# Fitting a minibinder to the surface of ZntB

On the zinc transport protein ZntB from Gammaproteobacteria, several leucine-rich strands lie beside a helix, forming a mostly hydrophobic patch with loops and a few arginines at its edges. This is the surface covered by a 91-residue minibinder, mainly through its third helix.

Target sequence: MFEEENAQWGLVHALVLDGKGGARSIARTQLDDLQLQPQESLWLHWDRSHPQTQTWLRKTSGLSEFACDLLLEENTRPRLLPLPDAELLLFLRGINLNPGAEPEDMVSVRIFASAARVISLRLRPLRATDELLVQLADGKGPKNASELILYMAQ

Starting binder sequence: NEDIDELIELLRELLDALEKGDDNLFEILEEIREAYEEIVEDDDDDEDANMFHIFYAIFYLGLLSGGPKGIAPIKEIIYEFLDFIKRLKRR

The predicted pose of the binder on its target:
Amino acid sequence: MFEEENAQWGLVHALVLDGKGGARSIARTQLDDLQLQPQESLWLHWDRSHPQTQTWLRKTSGLSEFACDLLLEENTRPRLLPLPDAELLLFLRGINLNPGAEPEDMVSVRIFASAARVISLRLRPLRATDELLVQLADGKGPKNASELILYMAQ
Amino acid sequence: NEDIDELIELLRELLDALEKGDDNLFEILEEIREAYEEIVEDDDDDEDANMFHIFYAIFYLGLLSGGPKGIAPIKEIIYEFLDFIKRLKRR
């Protein structure tokens, strides 16, 4: 219910995964003071082209300057980069496989992940995230960061 | 080739460790990553590169979330990746 409010910040989806296949939506303004229960994890899905996304990433996200530089690069190839403290960066291309998709419909997603939170950046809408949201609304969505990655790759 | 055979054996070792409840899963996973890096080329297509990166991310994050139970469906994911690696061997 916060999508219009969050869009001004470049925030496409802001969800707390409940660990049981569901989620609750949060507003951007709730993010800075958010506390998660042990079974919960956070999924933040951002529009990479939005200036406020870049500001939040560099100033507020808590990510290193190195991680921010990589996440905000102009062009990337698929790669995985393990980071200290049980974190990773994941760069995927071509995962929007709508039937009949055109070459210009190829999309990429850039992901920072830990067990507690996943930050994903997209330039163009991802079909996988639309289906994922339906599954979460039905209580059949991903329960953690690992399953979230699995759902996104589908 | 011998590098791909090593990767297949490491994936089988991962399966065996899962079935026996061994506690060396992170170590085996890192050996798998190192073995894969020996066979990857800079110009591999995006789909092939995605396969390993997705596998590693799912497995690693799942272990952090609750060990083998945090990775569902864990054996299916390993078998899919084994099938992928066997296809690379045939190239």

Everything said here about structure and binding comes from computational prediction, with nothing measured. Each design makes one substitution in the working design, meaning the best binder so far, and only improvements are carried forward.

## The middle of helix 3

Here's the takeaway for I58M: predicted binding deteriorates. The binder's I58, on helix 3, rests against I149 and L150 of the target helix, while its backbone hydrogen-bonds to target S146. Methionine keeps that bond and the L150 contact but lets go of I149, and binder S65 loses touch with target N144. A flexible chain may fill this spot less snugly than compact, branched isoleucine.

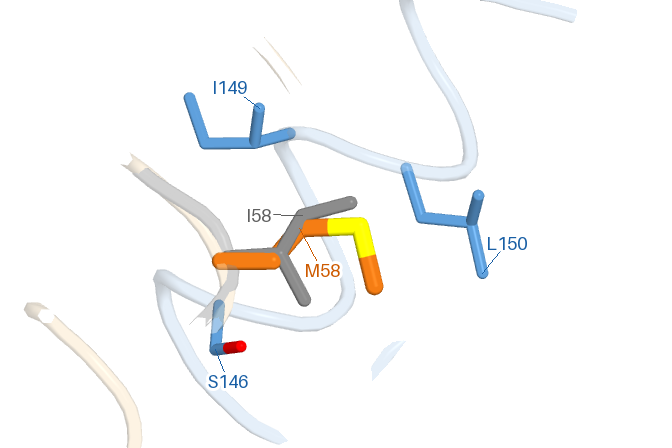
I58M beside target S146, I149 and L150, with the old side chain in gray, the new one in orange and target residues in blue. Throughout, dashed lines are the polar contacts of just the one model drawn; the description keeps to bonds found in a majority of the models.

Binding after L61K is predicted to be far weaker. A turn further along the helix, L61 nestles among target L88, A113, S114, A145 and S146. With lysine there, the binder cannot be placed reliably, so there are no new contacts to compare. The likely problem is burying a positive charge among uncharged residues.

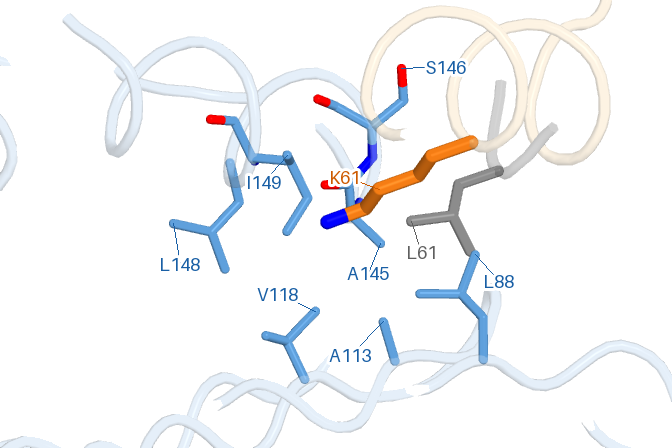
L61K laid onto the earlier design's pose, among target L88, A113, V118, A145, S146, L148 and I149.

What L61Y does, basically, is sharply reduce modelled binding. Tyrosine trades leucine's contact with target A113 for one with A115, and hydrogen-bonds to the target backbone at S114 and A115. Its neighbors lose out, though: binder A57 leaves target L88, and binder I58 gives up both target I149 and its bond to S146. The large ring seems to disturb the helix's fit more than the new bonds can repay.

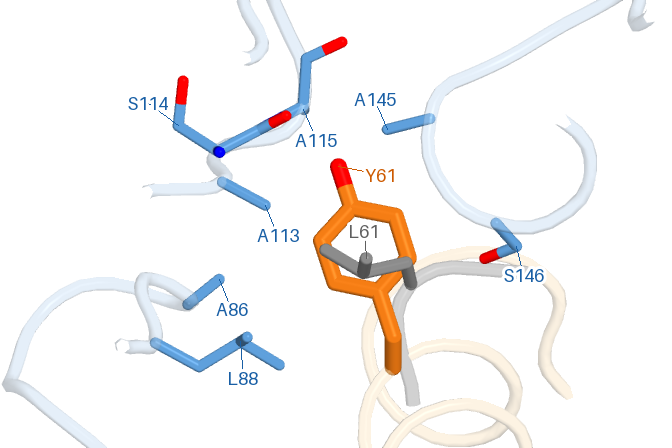
L61Y with target A86, L88, A113, S114, A115, A145 and S146.

## The strand around target L80

Benchmarked against the working design, the F52W variant ranks lower for predicted binding. F52, earlier in helix 3, only grazes target L80, and tryptophan finds no consistent partner. Elsewhere, binder P73 and E76 pick up target S146 and L150, respectively, but target S146 loses its links to binder I58 and L61, and target N144 loses binder S65. This suggests an unfavorable shift in how the binder sits.

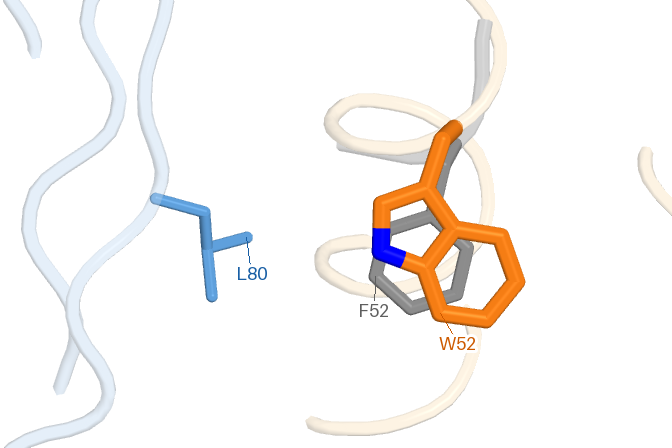
F52W next to target L80.

The takeaway for H53N is that predicted binding improves. Histidine at this helix 3 position touches target P78, R79 and L80, whereas the smaller asparagine touches only L80. Perhaps the ring crowds this stretch of the target, and a short polar side chain settles more easily. H53N becomes part of the working design.

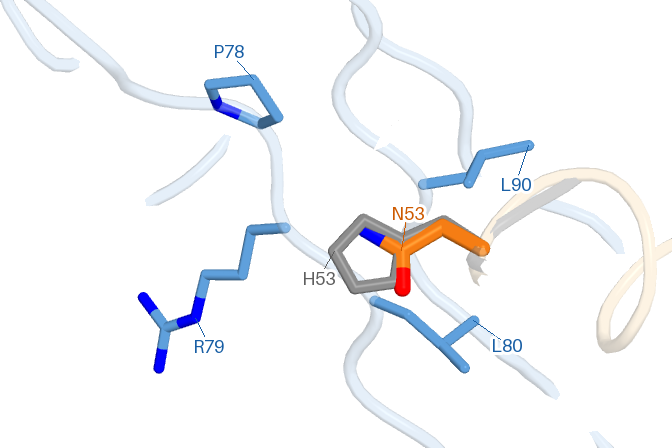
H53N with target P78, R79, L80 and L90.

## Against the target helix

Binding after I58M, now on the H53N background, is again predicted to be weaker. This time methionine preserves isoleucine's contacts with target S146, I149 and L150, so the local contacts do not explain the drop. The visible loss is farther off, where the backbone of binder G70 in helix 4 stops hydrogen-bonding to target N144.

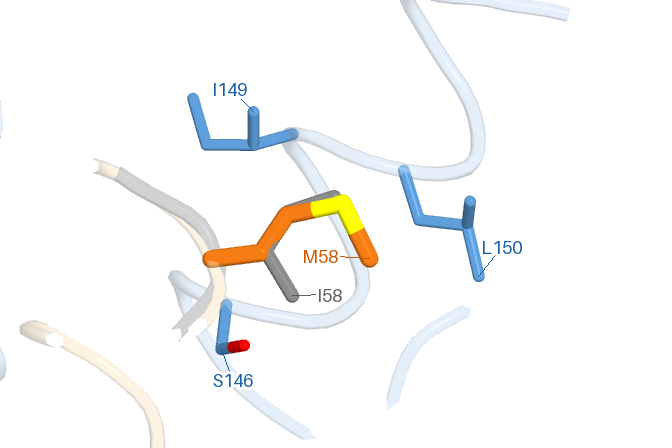
I58M with target S146, I149 and L150.

What I58L does is cut expected binding steeply. Leucine still meets target L150, but it misses I149 and leans on S146 without the backbone hydrogen bond. Binder Y56 also parts from target P82, and binder G70 from target N144. Leucine and isoleucine are the same size, so the position of the branch probably matters here.

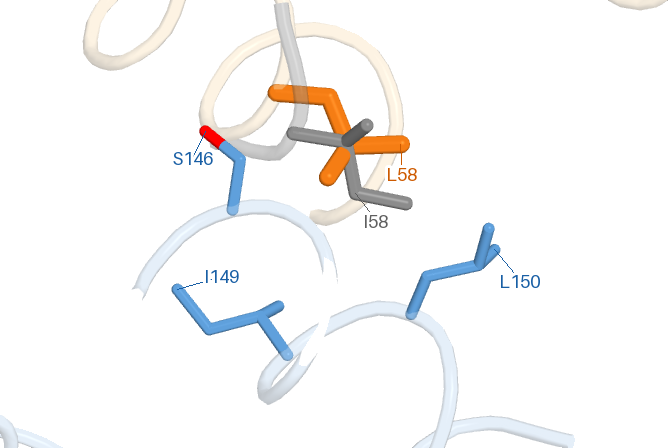
I58L with target S146, I149 and L150.

Set against the working design, I58Y ranks lower for computed binding. Tyrosine lies across target S146, E147 and L150, giving up I149 and the backbone bond to S146. Binder N53 gains target L90, but the links from binder Y56 to target P82 and from binder G70 to target N144 disappear. The ring may be too long for the space that isoleucine occupies.

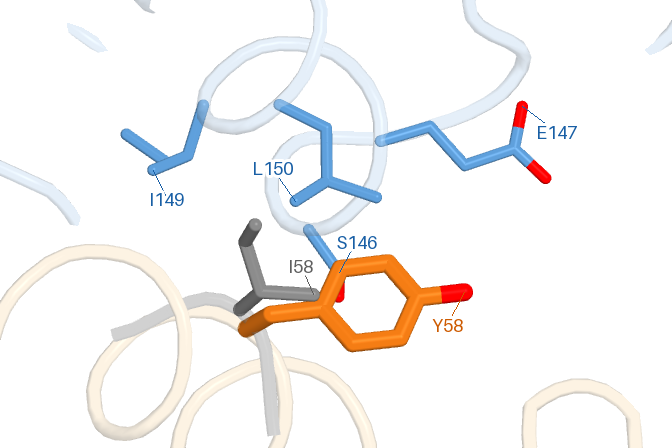
I58Y with target S146, E147, I149 and L150.

## The loop at target A86

For Y60F, the takeaway is better predicted binding. Both rings reach from helix 3 to target A86 and L88, and they differ only by tyrosine's hydroxyl, whose removal plausibly suits these nonpolar neighbors. The surroundings adjust too: binder L61 exchanges target L88 for I149, binder loop residue I74 reaches target L150, and binder G70 loses its bond to target N144. Added hydrophobic contact with the target helix may contribute to the gain. The working design now carries H53N+Y60F.

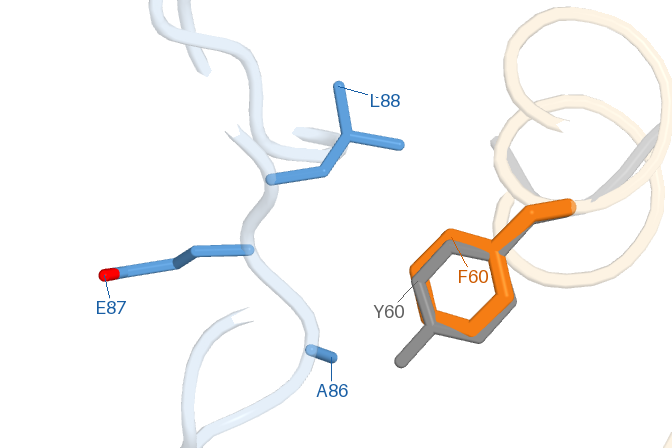
Y60F with target A86, E87 and L88.

Modelled binding after L64K is weaker. Lysine, like the leucine it replaces late in helix 3, touches target A86. However, binder L61 returns from target I149 to L88, and binder I74 comes away from target L150. A charged side chain is probably a poorer partner for alanine's methyl group, and the changes along the target helix may add to the cost.

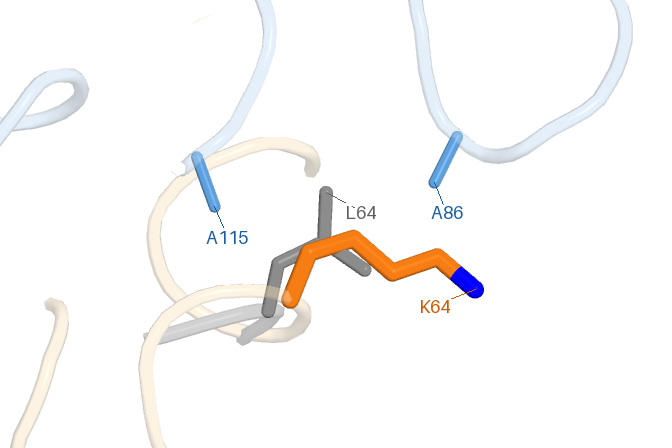
L64K with target A86 and A115.

## The early turns of helix 3

N53W, put simply, greatly reduces predicted binding. Where asparagine meets only target L80, tryptophan spreads over P78, R79 and L80, as histidine does in the starting binder. Meanwhile binder Y56 loses target P82, and binder I74 loses target L150. Both rings fare worse than asparagine, which suggests that bulk here hinders the fit even as it adds contacts.

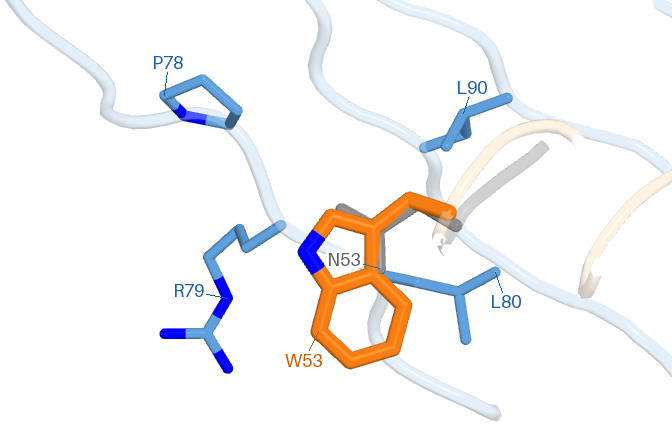
N53W with target P78, R79, L80 and L90.

Compared with the working design, D48E ranks about equally for predicted binding. Neither aspartate nor glutamate makes a lasting contact with the target from this spot on helix 3, and the negative charge is preserved, so the interface presumably sees little difference. The working design keeps D48.

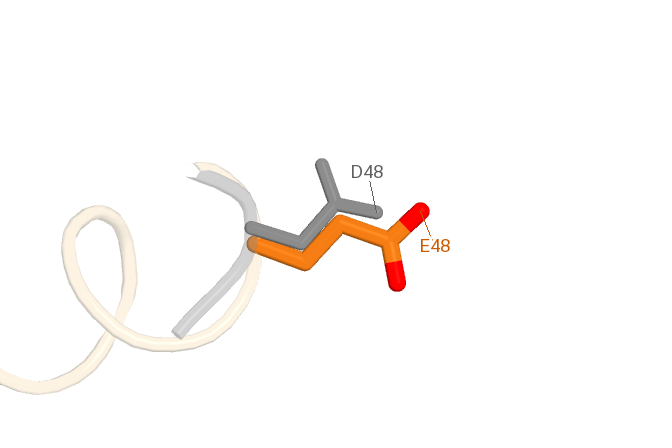
D48E, with no target residue close enough to be drawn.

## Between the target's strands and helix

Here's the takeaway for L61F: expected binding deteriorates badly. In the working design, L61 fits among target A113, S114, A145, S146 and I149. With phenylalanine, no dependable bound arrangement emerges. Taken with the lysine and tyrosine designs, this suggests that the pocket needs leucine's shape as well as its nonpolar character.

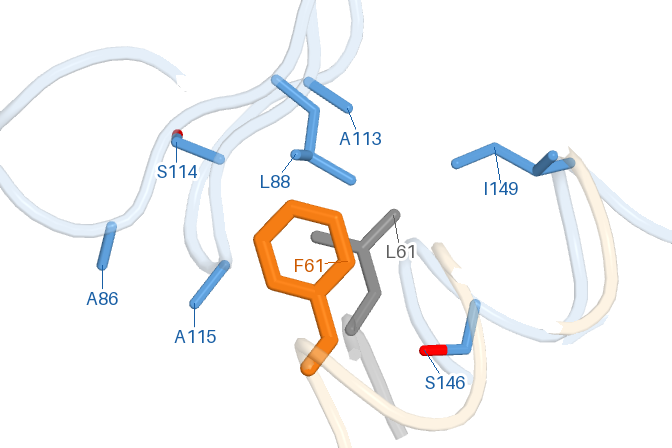
L61F with target A86, L88, A113, S114, A115, S146 and I149.

Binding after A57I is computed to be much weaker. A57 presents just a methyl group from the middle of helix 3 to target L88, and with isoleucine the binder's position becomes too uncertain to describe contacts. A plausible reading is that the two proteins sit too close here to admit a larger, branched side chain.

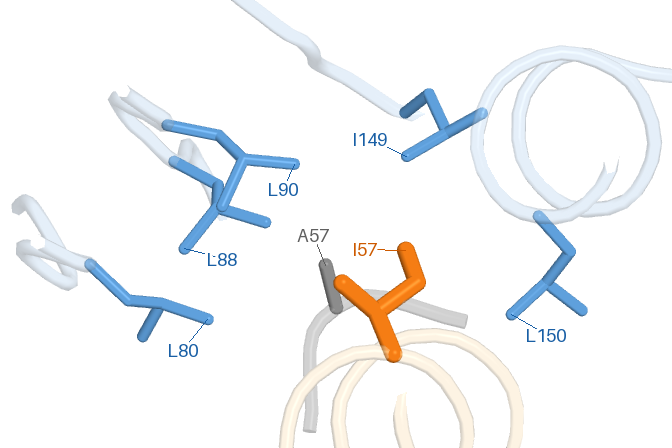
A57I with target L80, L88, L90, I149 and L150.

What I58Y does on the H53N+Y60F background is lower predicted binding by a wide margin. Tyrosine again touches target S146, E147 and L150 and misses I149, although the backbone bond to S146 now survives. Binder N53 and I54 gain target L90 and L150, respectively, while binder A57, L61 and I74 lose target L88, I149 and L150. Keeping the hydrogen bond apparently cannot make up for the disturbed hydrophobic packing.

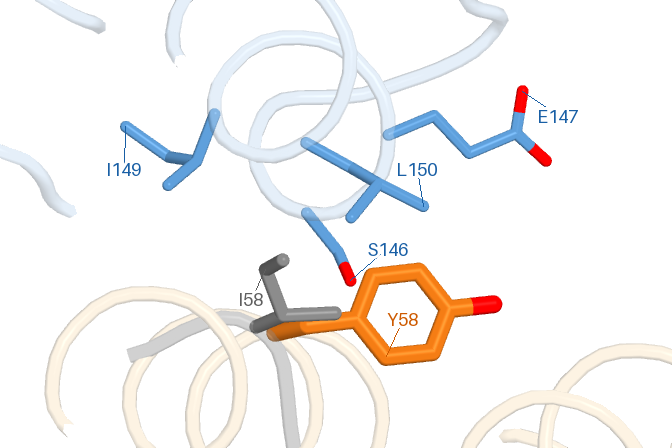
I58Y on the H53N+Y60F background, with target S146, E147, I149 and L150.

## The interface as a whole

The best design overall is H53N+Y60F. It is predicted to bind better than the starting binder, and its interface is modelled with confidence.

Final binder sequence: NEDIDELIELLRELLDALEKGDDNLFEILEEIREAYEEIVEDDDDDEDANMFNIFYAIFFLGLLSGGPKGIAPIKEIIYEFLDFIKRLKRR

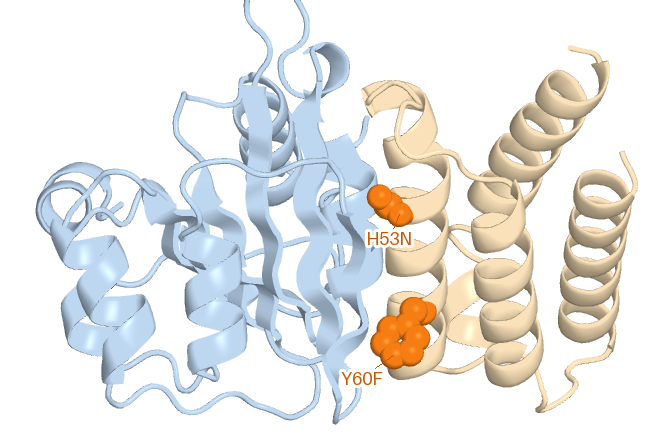
The final complex, with the target in pale blue, the binder in pale orange and the side chains from H53N+Y60F as orange spheres.

The predictions favor a binder helix whose hydrophobic side chains closely match the space between ZntB's strands and helix. That means a small alanine at binder position 57 against target L88, isoleucine at 58 against target I149 and L150, and leucine at 61 in the pocket around target A113 and A145. Near target A86, they prefer nonpolar residues: phenylalanine over tyrosine at binder position 60, and leucine over lysine at 64. Beside target L80, they prefer a compact asparagine at binder position 53.

The modelled interface also includes a salt bridge from binder D46 to target R93, a hydrogen bond from binder N50 to that arginine's backbone, and packing by binder A49, I54, Y56 and I74, though no substitution tests these positions. The predictions argue against rings at binder positions 53, 58 and 61, lysine at 61 or 64, added bulk at 52 or 57, and even the seemingly mild replacement of I58 with leucine or methionine.